The target is a HEAT repeat domain-containing protein from Actinomycetes.

Target sequence: MSRTFREAMWLMRRHDPQRREDGFNLLRPVAHEHVDELIEAFHAERDDHGLRYWLLELIGEARSDTALPVLAAQLDADDELFRTCAERSLRLLDTKEARRLLYEWNQRASGDHRRANRG

Starting antibody Fv, with heavy and light chains each numbered sequentially: VH: EVQLVQSGAEVKKPGESLKISCKGSGYTSIRYYIGWVRQMPGKGLEWMGIIAPYLSDLRYSPSFQGQVTISADKSITTAYLQWSSLKASDTAMYYCARRDLFARPDTLHWGQGTLVTVSS VL: DIVMTQTPLSSPVTLGQPASISCRSSQSLLSSSGRTYLYWLQQRPGQPPRLLIYEASNRASGVPDRFSGSGAGTDFTLKISRVEAEDVGVYYCMQLREYPYTFGGGTKVEIK

Predicted complex (target, then binder):
Amino acid sequence: MSRTFREAMWLMRRHDPQRREDGFNLLRPVAHEHVDELIEAFHAERDDHGLRYWLLELIGEARSDTALPVLAAQLDADDELFRTCAERSLRLLDTKEARRLLYEWNQRASGDHRRANRG
Amino acid sequence: EVQLVQSGAEVKKPGESLKISCKGSGYTSIRYYIGWVRQMPGKGLEWMGIIAPYLSDLRYSPSFQGQVTISADKSITTAYLQWSSLKASDTAMYYCARRDLFARPDTLHWGQGTLVTVSS
Amino acid sequence: DIVMTQTPLSSPVTLGQPASISCRSSQSLLSSSGRTYLYWLQQRPGQPPRLLIYEASNRASGVPDRFSGSGAGTDFTLKISRVEAEDVGVYYCMQLREYPYTFGGGTKVEIK
Repeated sequence: MSRTFREAMWLMRRHDPQRREDGFNLLRPVAHEHVDELIEAFHAERDDHGLRYWLLELIGEARSDTALPVLAAQLDADDELFRTCAERSLRLLDTKEARRLLYEWNQRASGDHRRANRG
Repeated sequence: EVQLVQSGAEVKKPGESLKISCKGSGYTSIRYYIGWVRQMPGKGLEWMGIIAPYLSDLRYSPSFQGQVTISADKSITTAYLQWSSLKASDTAMYYCARRDLFARPDTLHWGQGTLVTVSS
Repeated sequence: DIVMTQTPLSSPVTLGQPASISCRSSQSLLSSSGRTYLYWLQQRPGQPPRLLIYEASNRASGVPDRFSGSGAGTDFTLKISRVEAEDVGVYYCMQLREYPYTFGGGTKVEIK
């Protein structure tokens, strides 16, 4: 189990998009089994913005209540793509708490002008 | 549907600089790379390099390292290929190509090409 | 670097007859996630390349079923069961398994 996670992370850190894709594909079907490791890796990664994004996507694929705090935090991320990923992940999780977080987020997004990465 | 629109044909003289562009539209994902491919007159295809803007990956094929610069502007979904000093041997058709990672079905989209002619 | 060797260089064919193009890679194109990164492209005269076959055997969207890909590991084949006038052009195999990504030398299909 953690051997699979180590191998996938090694691949996702290569400077070759195809190897990164292979690592992602190793984890995607088993993301639920690695949600704590994924969250830890996401918080630990400071420099590789693309890897952080792929980790957030995997966290969403895990469809786990354990991810609610990290997904909620990313609803207010500076990068629009992280916000969109968090919104999508919470919608797919579709628990009462996830729906509440989305409702509250939509209320403050429509009610004020937030600093956002709009294109 | 993904579309890649390249800048128009160029007629240049040796020693001049040039920057050509590849503007994308129809994207639903940031998980992609853009590659530049050269086709010399009457010849086959050769990868020059790739850029994955959201992964901070930039790779040049060995024979093009130091010969061109590949860059991107994510805010306008545009990739660039540029020369600081063109040579007659740079006369070729240049294509951009986009591959979306994790796409099902797998995809590879091509721009229409930019003909660069370098002659005195 | 993975070398892609493509044969024949030229394939003149009578309309309605089959064509077969071979591609050999210097090392396996099978990835650790179980995917085979072998692609076939068609380039019609005066046009950009277009994807025909992905992952060795899967037709891309809009590609007629007269095109088929087969093979595994290091040996691959593109077949056109009945060549039509619109099939004239150059066909390339390409690997995306390992950087630098590489093409075969191309096979020109033309009508006799």

All structures and binding effects here are computed, not measured.

Here's the deal with phenylalanine in place of light Tyr37: the variant is predicted to bind far worse. The tyrosine hydrogen-bonds to the target's Glu21 and Asp22, and phenylalanine lacks the hydroxyl to do so. That loss is the likely cause, though the variant yields no reliable structure to check.

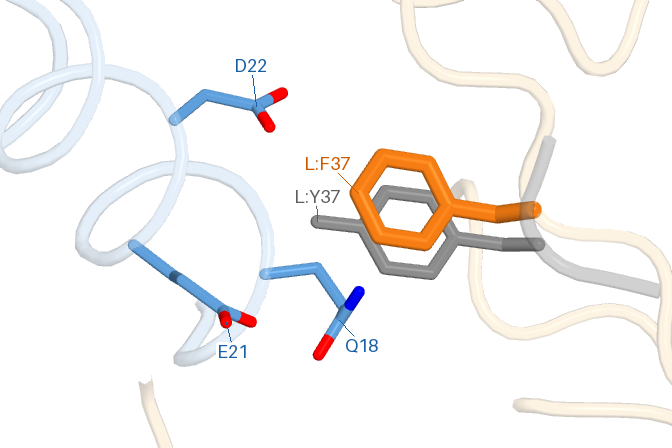
Phenylalanine in place of light Tyr37 near target Glu21 and Asp22, with the old side chain gray, the new one orange and target residues blue. Only one of the repeated predictions is pictured each time, with dashes for its possible hydrogen bonds; some don't hold up in repeat predictions, and the text doesn't count them.

Honestly, valine in place of heavy Arg31 with threonine in place of light Tyr99 looks like an improvement in predicted binding. Heavy 31 trades a salt bridge with target Glu57 for hydrophobic contact with Tyr53 and Trp54. The threonine hydrogen-bonds to target Asp16, which the tyrosine only grazed. Either swap could be responsible, and both enter the running best.

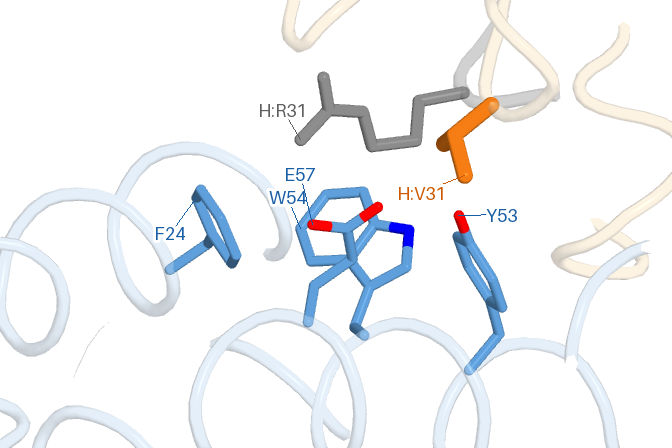
Valine in place of heavy Arg31, near target Tyr53, Trp54 and Glu57.

If phenylalanine goes in place of heavy Tyr54 and aspartate in place of light Ser33, the running best is predicted to remain the better binder by far. The original residues rest against target Leu81 and Asn25, respectively. The variant cannot be placed with confidence, but a new negative charge near target Asp22 is a plausible problem.

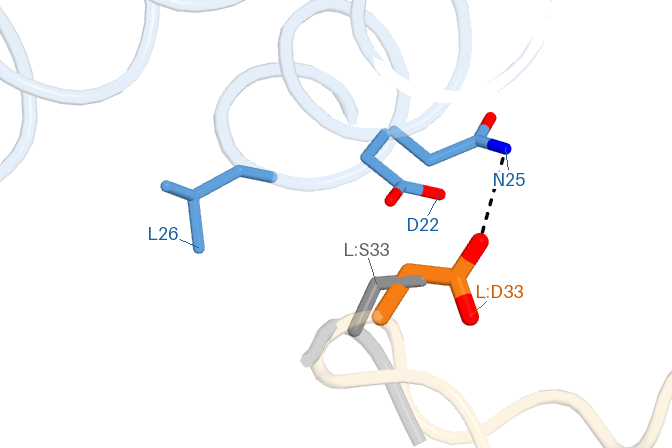
Aspartate in place of light Ser33, near target Asp22, Asn25 and Leu26.

Phenylalanine in place of heavy Val31 is expected to lower affinity. Valine sits against target Tyr53 and Trp54, where a broad, rigid ring may not fit. With no dependable model of the new complex, crowding remains a guess.

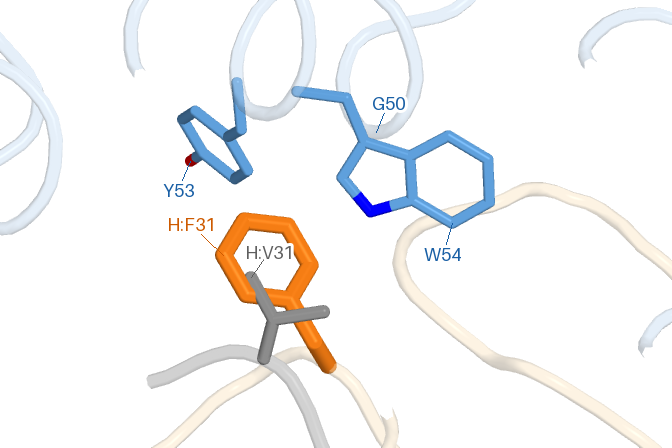
Phenylalanine in place of heavy Val31, near target Gly50, Tyr53 and Trp54.

So here's the deal with tyrosine in place of heavy Asp57: modelled binding gets worse. The tyrosine keeps contact with target Pro17 and hydrogen-bonds to the backbone of His15, but gives up a salt bridge with Arg20. That charge pair may be worth more than the new bond.

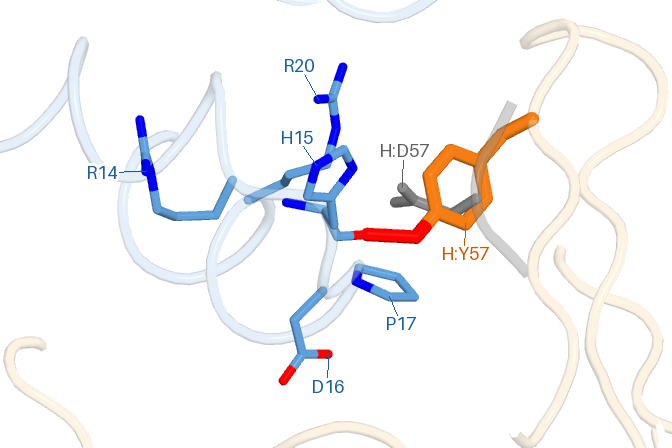
Tyrosine in place of heavy Asp57, near target His15, Pro17 and Arg20.

Asparagine in place of light Arg97 honestly looks like a wash in the predictions. A salt bridge with target Asp22 gives way to a hydrogen bond from the asparagine's backbone to target Arg19. Light Ser31 and Tyr37 pick up bonds to Asp22, perhaps compensating. The swap is not kept.

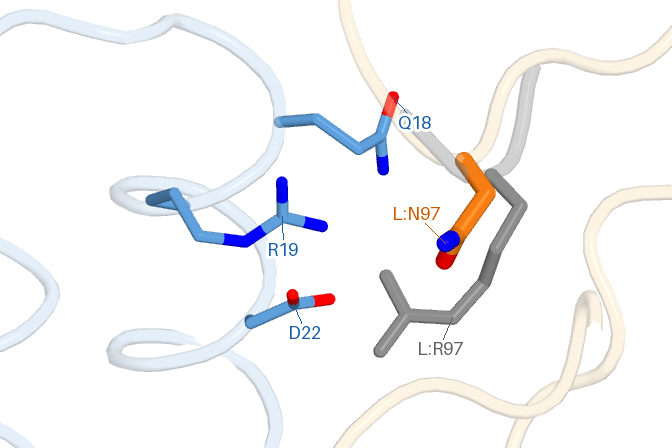
Asparagine in place of light Arg97, near target Gln18, Arg19 and Asp22.

Put arginine in place of heavy Val31, alanine in place of heavy Tyr33 and serine in place of light Tyr37, and the running best is expected to stay far ahead. The valine contacts target Tyr53 and Trp54, heavy Tyr33 holds target Pro17, and light Tyr37 bonds to target Gln18 and Glu21. Shrinking both tyrosines probably strips away support, but the new arrangement is uncertain and no single swap can be blamed.

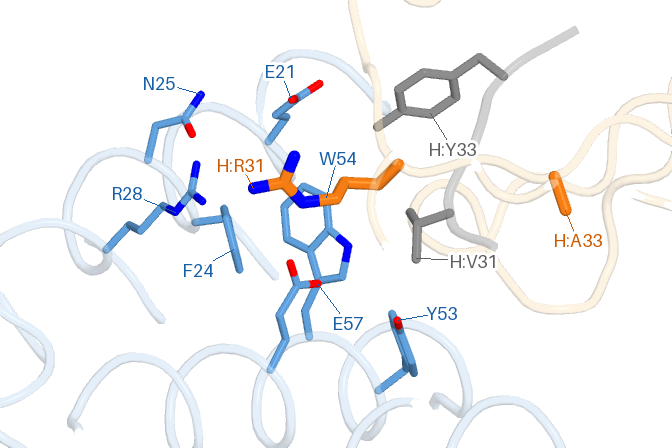
Arginine in place of heavy Val31 and alanine in place of heavy Tyr33, with target Glu21, Tyr53, Trp54 and Glu57.

Leucine in place of light Tyr101 is expected to raise affinity. The tyrosine only skims target Pro17 and Gln18, whereas leucine settles against Gln18. The smaller side chain may let the light chain seat better, since its Ser31 and Ser32 gain hydrogen bonds to target Asp22 and Glu7. The leucine carries forward.

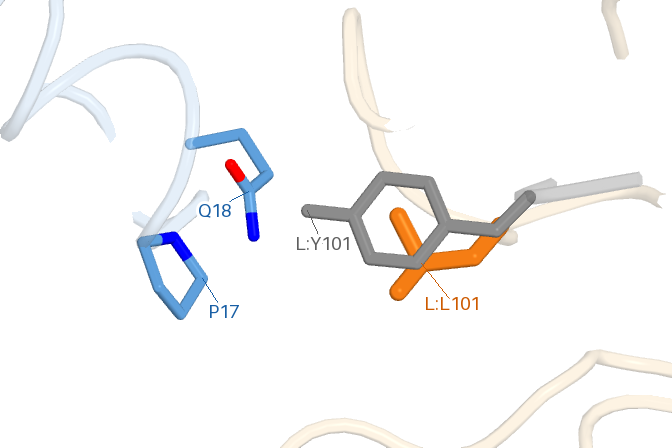
Leucine in place of light Tyr101, near target Pro17 and Gln18.

The deal with proline in place of heavy Leu101 is that predicted binding stays about the same. Proline keeps contact with target Glu21 and loses Trp54, while light Arg97 gains a salt bridge with target Asp22. These shifts may cancel, and the running best stands.

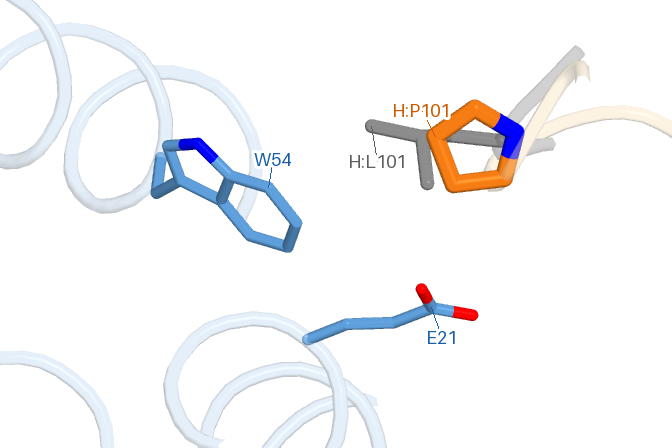
Proline in place of heavy Leu101, near target Glu21 and Trp54.

Honestly, histidine in place of light Tyr37 looks like a step up in computed binding. In the running best, the tyrosine now only brushes target Glu21, Asp22 and Asn25. Histidine hydrogen-bonds to Asp22, and light Arg97 gains a salt bridge to the same residue. Those gains seem to outweigh backbone hydrogen bonds lost elsewhere, and the swap is adopted.

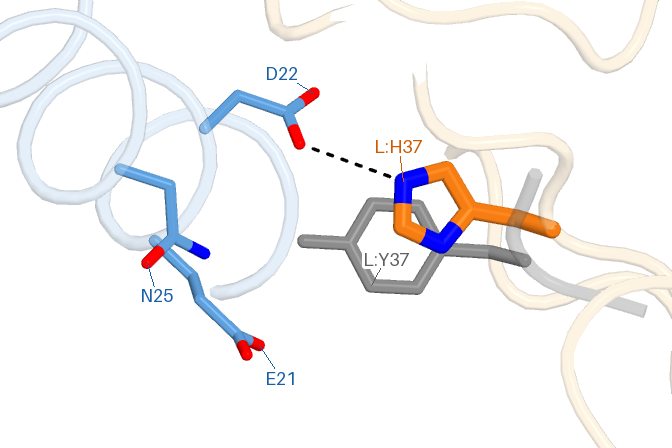
Histidine in place of light Tyr37, near target Glu21, Asp22 and Asn25.

If proline goes in place of heavy Leu101, aspartate in place of light Ser32 and glycine in place of light Leu96, the running best is predicted to be outperformed. This time proline retains contact with target Trp54. Glycine's backbone hydrogen-bonds to target Gln18, which the leucine hardly reached, perhaps because glycine lets the loop flex. The aspartate lies against target Glu7, trading a hydrogen bond for an awkward pairing of like charges. All three carry forward, though each need not be helping.

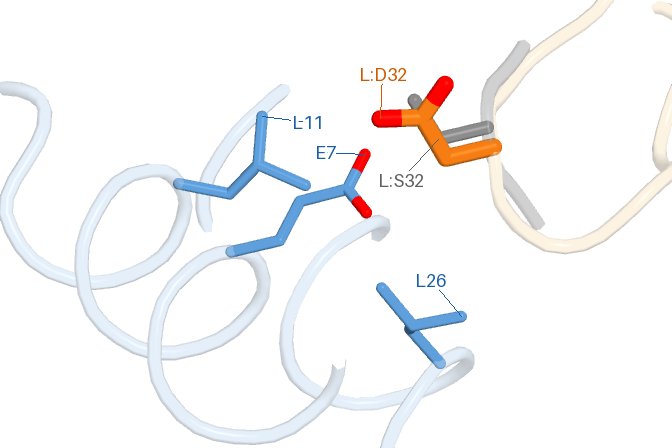
Aspartate in place of light Ser32, near target Glu7, Leu11 and Leu26.

Proline in place of heavy Ser56, valine in place of light Asp32 and histidine in place of light Glu98 are together expected to lower affinity sharply. Beforehand, the serine touches target His49, the aspartate meets Glu7 and the glutamate forms a salt bridge with Arg19. No trustworthy structure emerges afterward. Losing the bridge could hurt, as could stiffening the heavy-chain loop with proline.

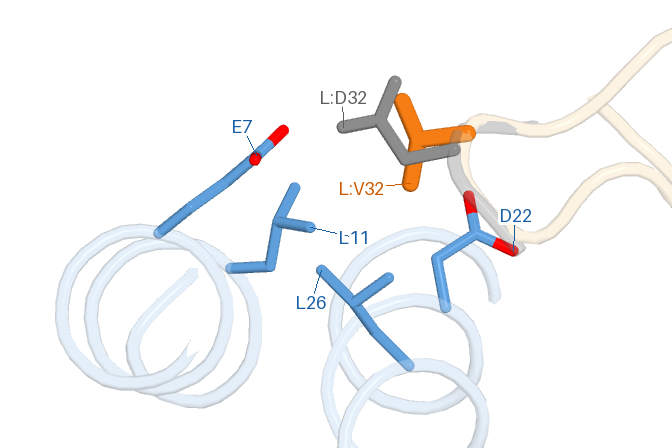
Valine in place of light Asp32, near target Glu7, Leu11, Asp22 and Leu26.

Here's the deal with arginine in place of heavy Val31, phenylalanine in place of heavy Ala52, serine in place of light Asp32 and tyrosine in place of light His37: the variant is predicted to bind better. Arginine exchanges contact with target Tyr53 for the Glu57 salt bridge, though it lies against the like-charged Arg88. Phenylalanine reaches target Leu81, where alanine had no lasting contact.

On the light chain, serine removes the charge conflict with target Glu7, hydrogen-bonds to it and touches Leu26. Tyrosine keeps the bond to target Asp22 and adds one to Asn25. The credit cannot be divided, and all four swaps join the running best.

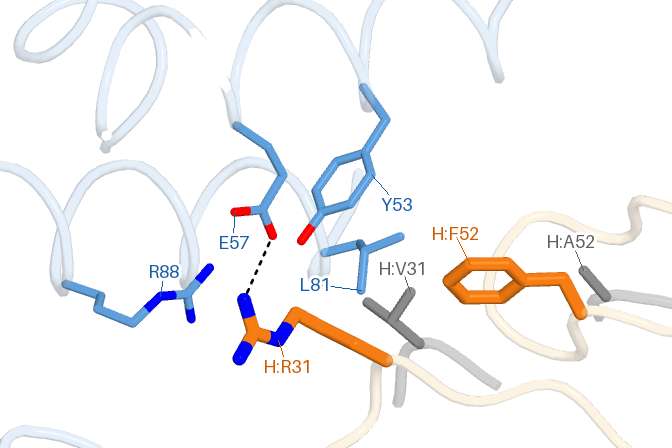
Arginine in place of heavy Val31 and phenylalanine in place of heavy Ala52, with target Tyr53, Glu57, Leu81 and Arg88.

Phenylalanine in place of heavy Leu55 is expected to weaken binding. The ring keeps leucine's contacts with target Gly50, Tyr53 and Leu81 and adds His49 and Phe82. However, heavy Phe52 loses its hold on Leu81, and heavy Arg99 its bond to target Gln18. The extra bulk may win contacts at other residues' expense.

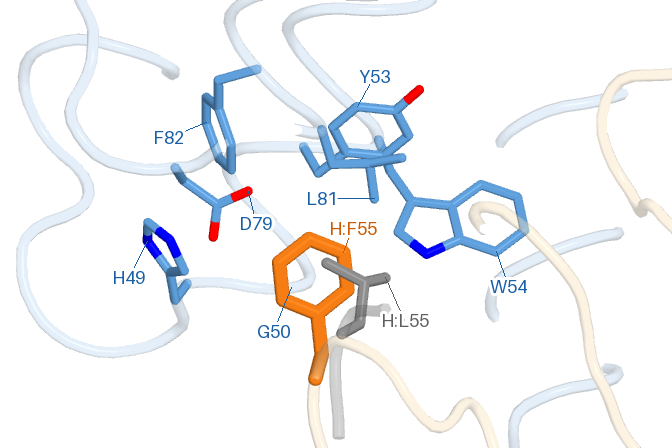
Phenylalanine in place of heavy Leu55, near target His49, Tyr53, Leu81 and Phe82.

Honestly, phenylalanine in place of heavy Tyr54 looks like a wash for predicted affinity, and it is not kept. Either ring leans on target Leu81, so the hydroxyl seems dispensable. This points to aspartate at light 33 as the likelier culprit when the two were paired earlier, although the surrounding design has since changed.

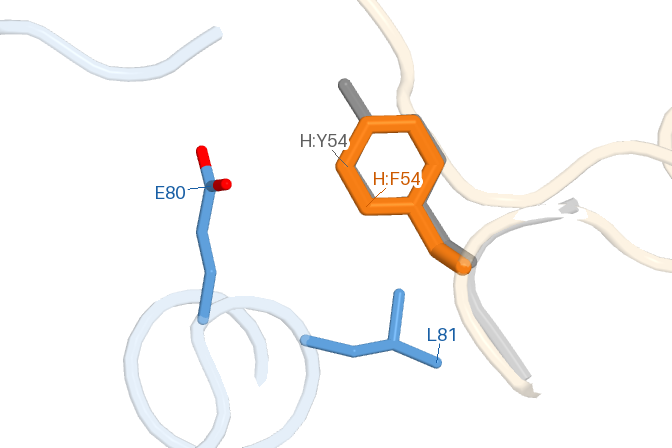
Phenylalanine in place of heavy Tyr54, near target Glu80 and Leu81.

With serine in place of heavy Ile30 and alanine in place of light Ser31, the running best is predicted to be roughly matched. Heavy 30 loses most of its contact with target Glu80 and Leu81, and light 31 loses its hydrogen bond to target Asp22. New bonds to Asp22 from the backbones of light Ser32 and Ser33 may compensate, along with a salt bridge from heavy Asp57 to target Arg20. Neither swap is kept.

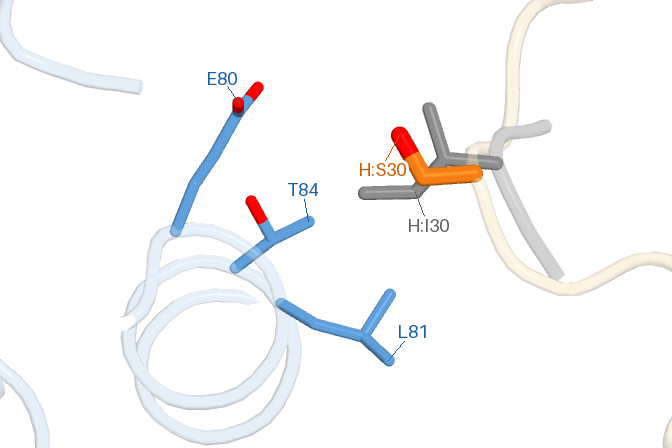
Serine in place of heavy Ile30, near target Glu80, Leu81 and Thr84.

The best design overall is the variant that brings in heavy Phe52, and it is predicted to bind far better than the start. Its net changes are heavy Phe52 and Pro101, and light Gly96, Thr99 and Leu101.

Its sequence: VH: EVQLVQSGAEVKKPGESLKISCKGSGYTSIRYYIGWVRQMPGKGLEWMGIIFPYLSDLRYSPSFQGQVTISADKSITTAYLQWSSLKASDTAMYYCARRDPFARPDTLHWGQGTLVTVSS VL: DIVMTQTPLSSPVTLGQPASISCRSSQSLLSSSGRTYLYWLQQRPGQPPRLLIYEASNRASGVPDRFSGSGAGTDFTLKISRVEAEDVGVYYCMQGRETPLTFGGGTKVEIK

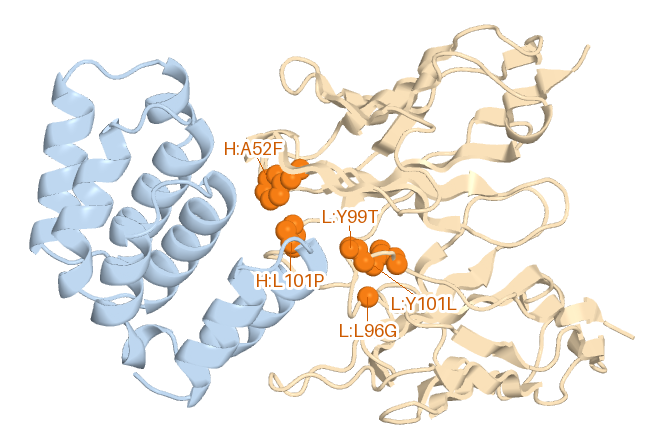
The whole final complex, with the target pale blue, the binder pale orange and side chains that differ from the start as orange spheres.

So what does this target want? Along its polar stretch from Asp16 to Asn25, the predictions favor hydrogen bonds and complementary charges. That means a polar ring, tyrosine or histidine, at light 37 facing target Asp22, with light Glu98 paired to target Arg19 and heavy Arg99 to target Glu21. Around target Asp16 and Gln18, they favor less bulk: leucine at light 101 and, though tested only in combinations, glycine at light 96 and threonine at light 99.

On the target's hydrophobic surface of Phe24, Tyr53, Trp54 and Leu81, the favored design uses rings at heavy 52, 54 and 102, leucine at heavy 55 and proline at heavy 101. Heavy 31 can take valine or arginine, depending on its surroundings. The predictions argue against phenylalanine at heavy 31, heavy 55 or light 37, against trading heavy Asp57 for tyrosine, and probably against a negative charge at light 33.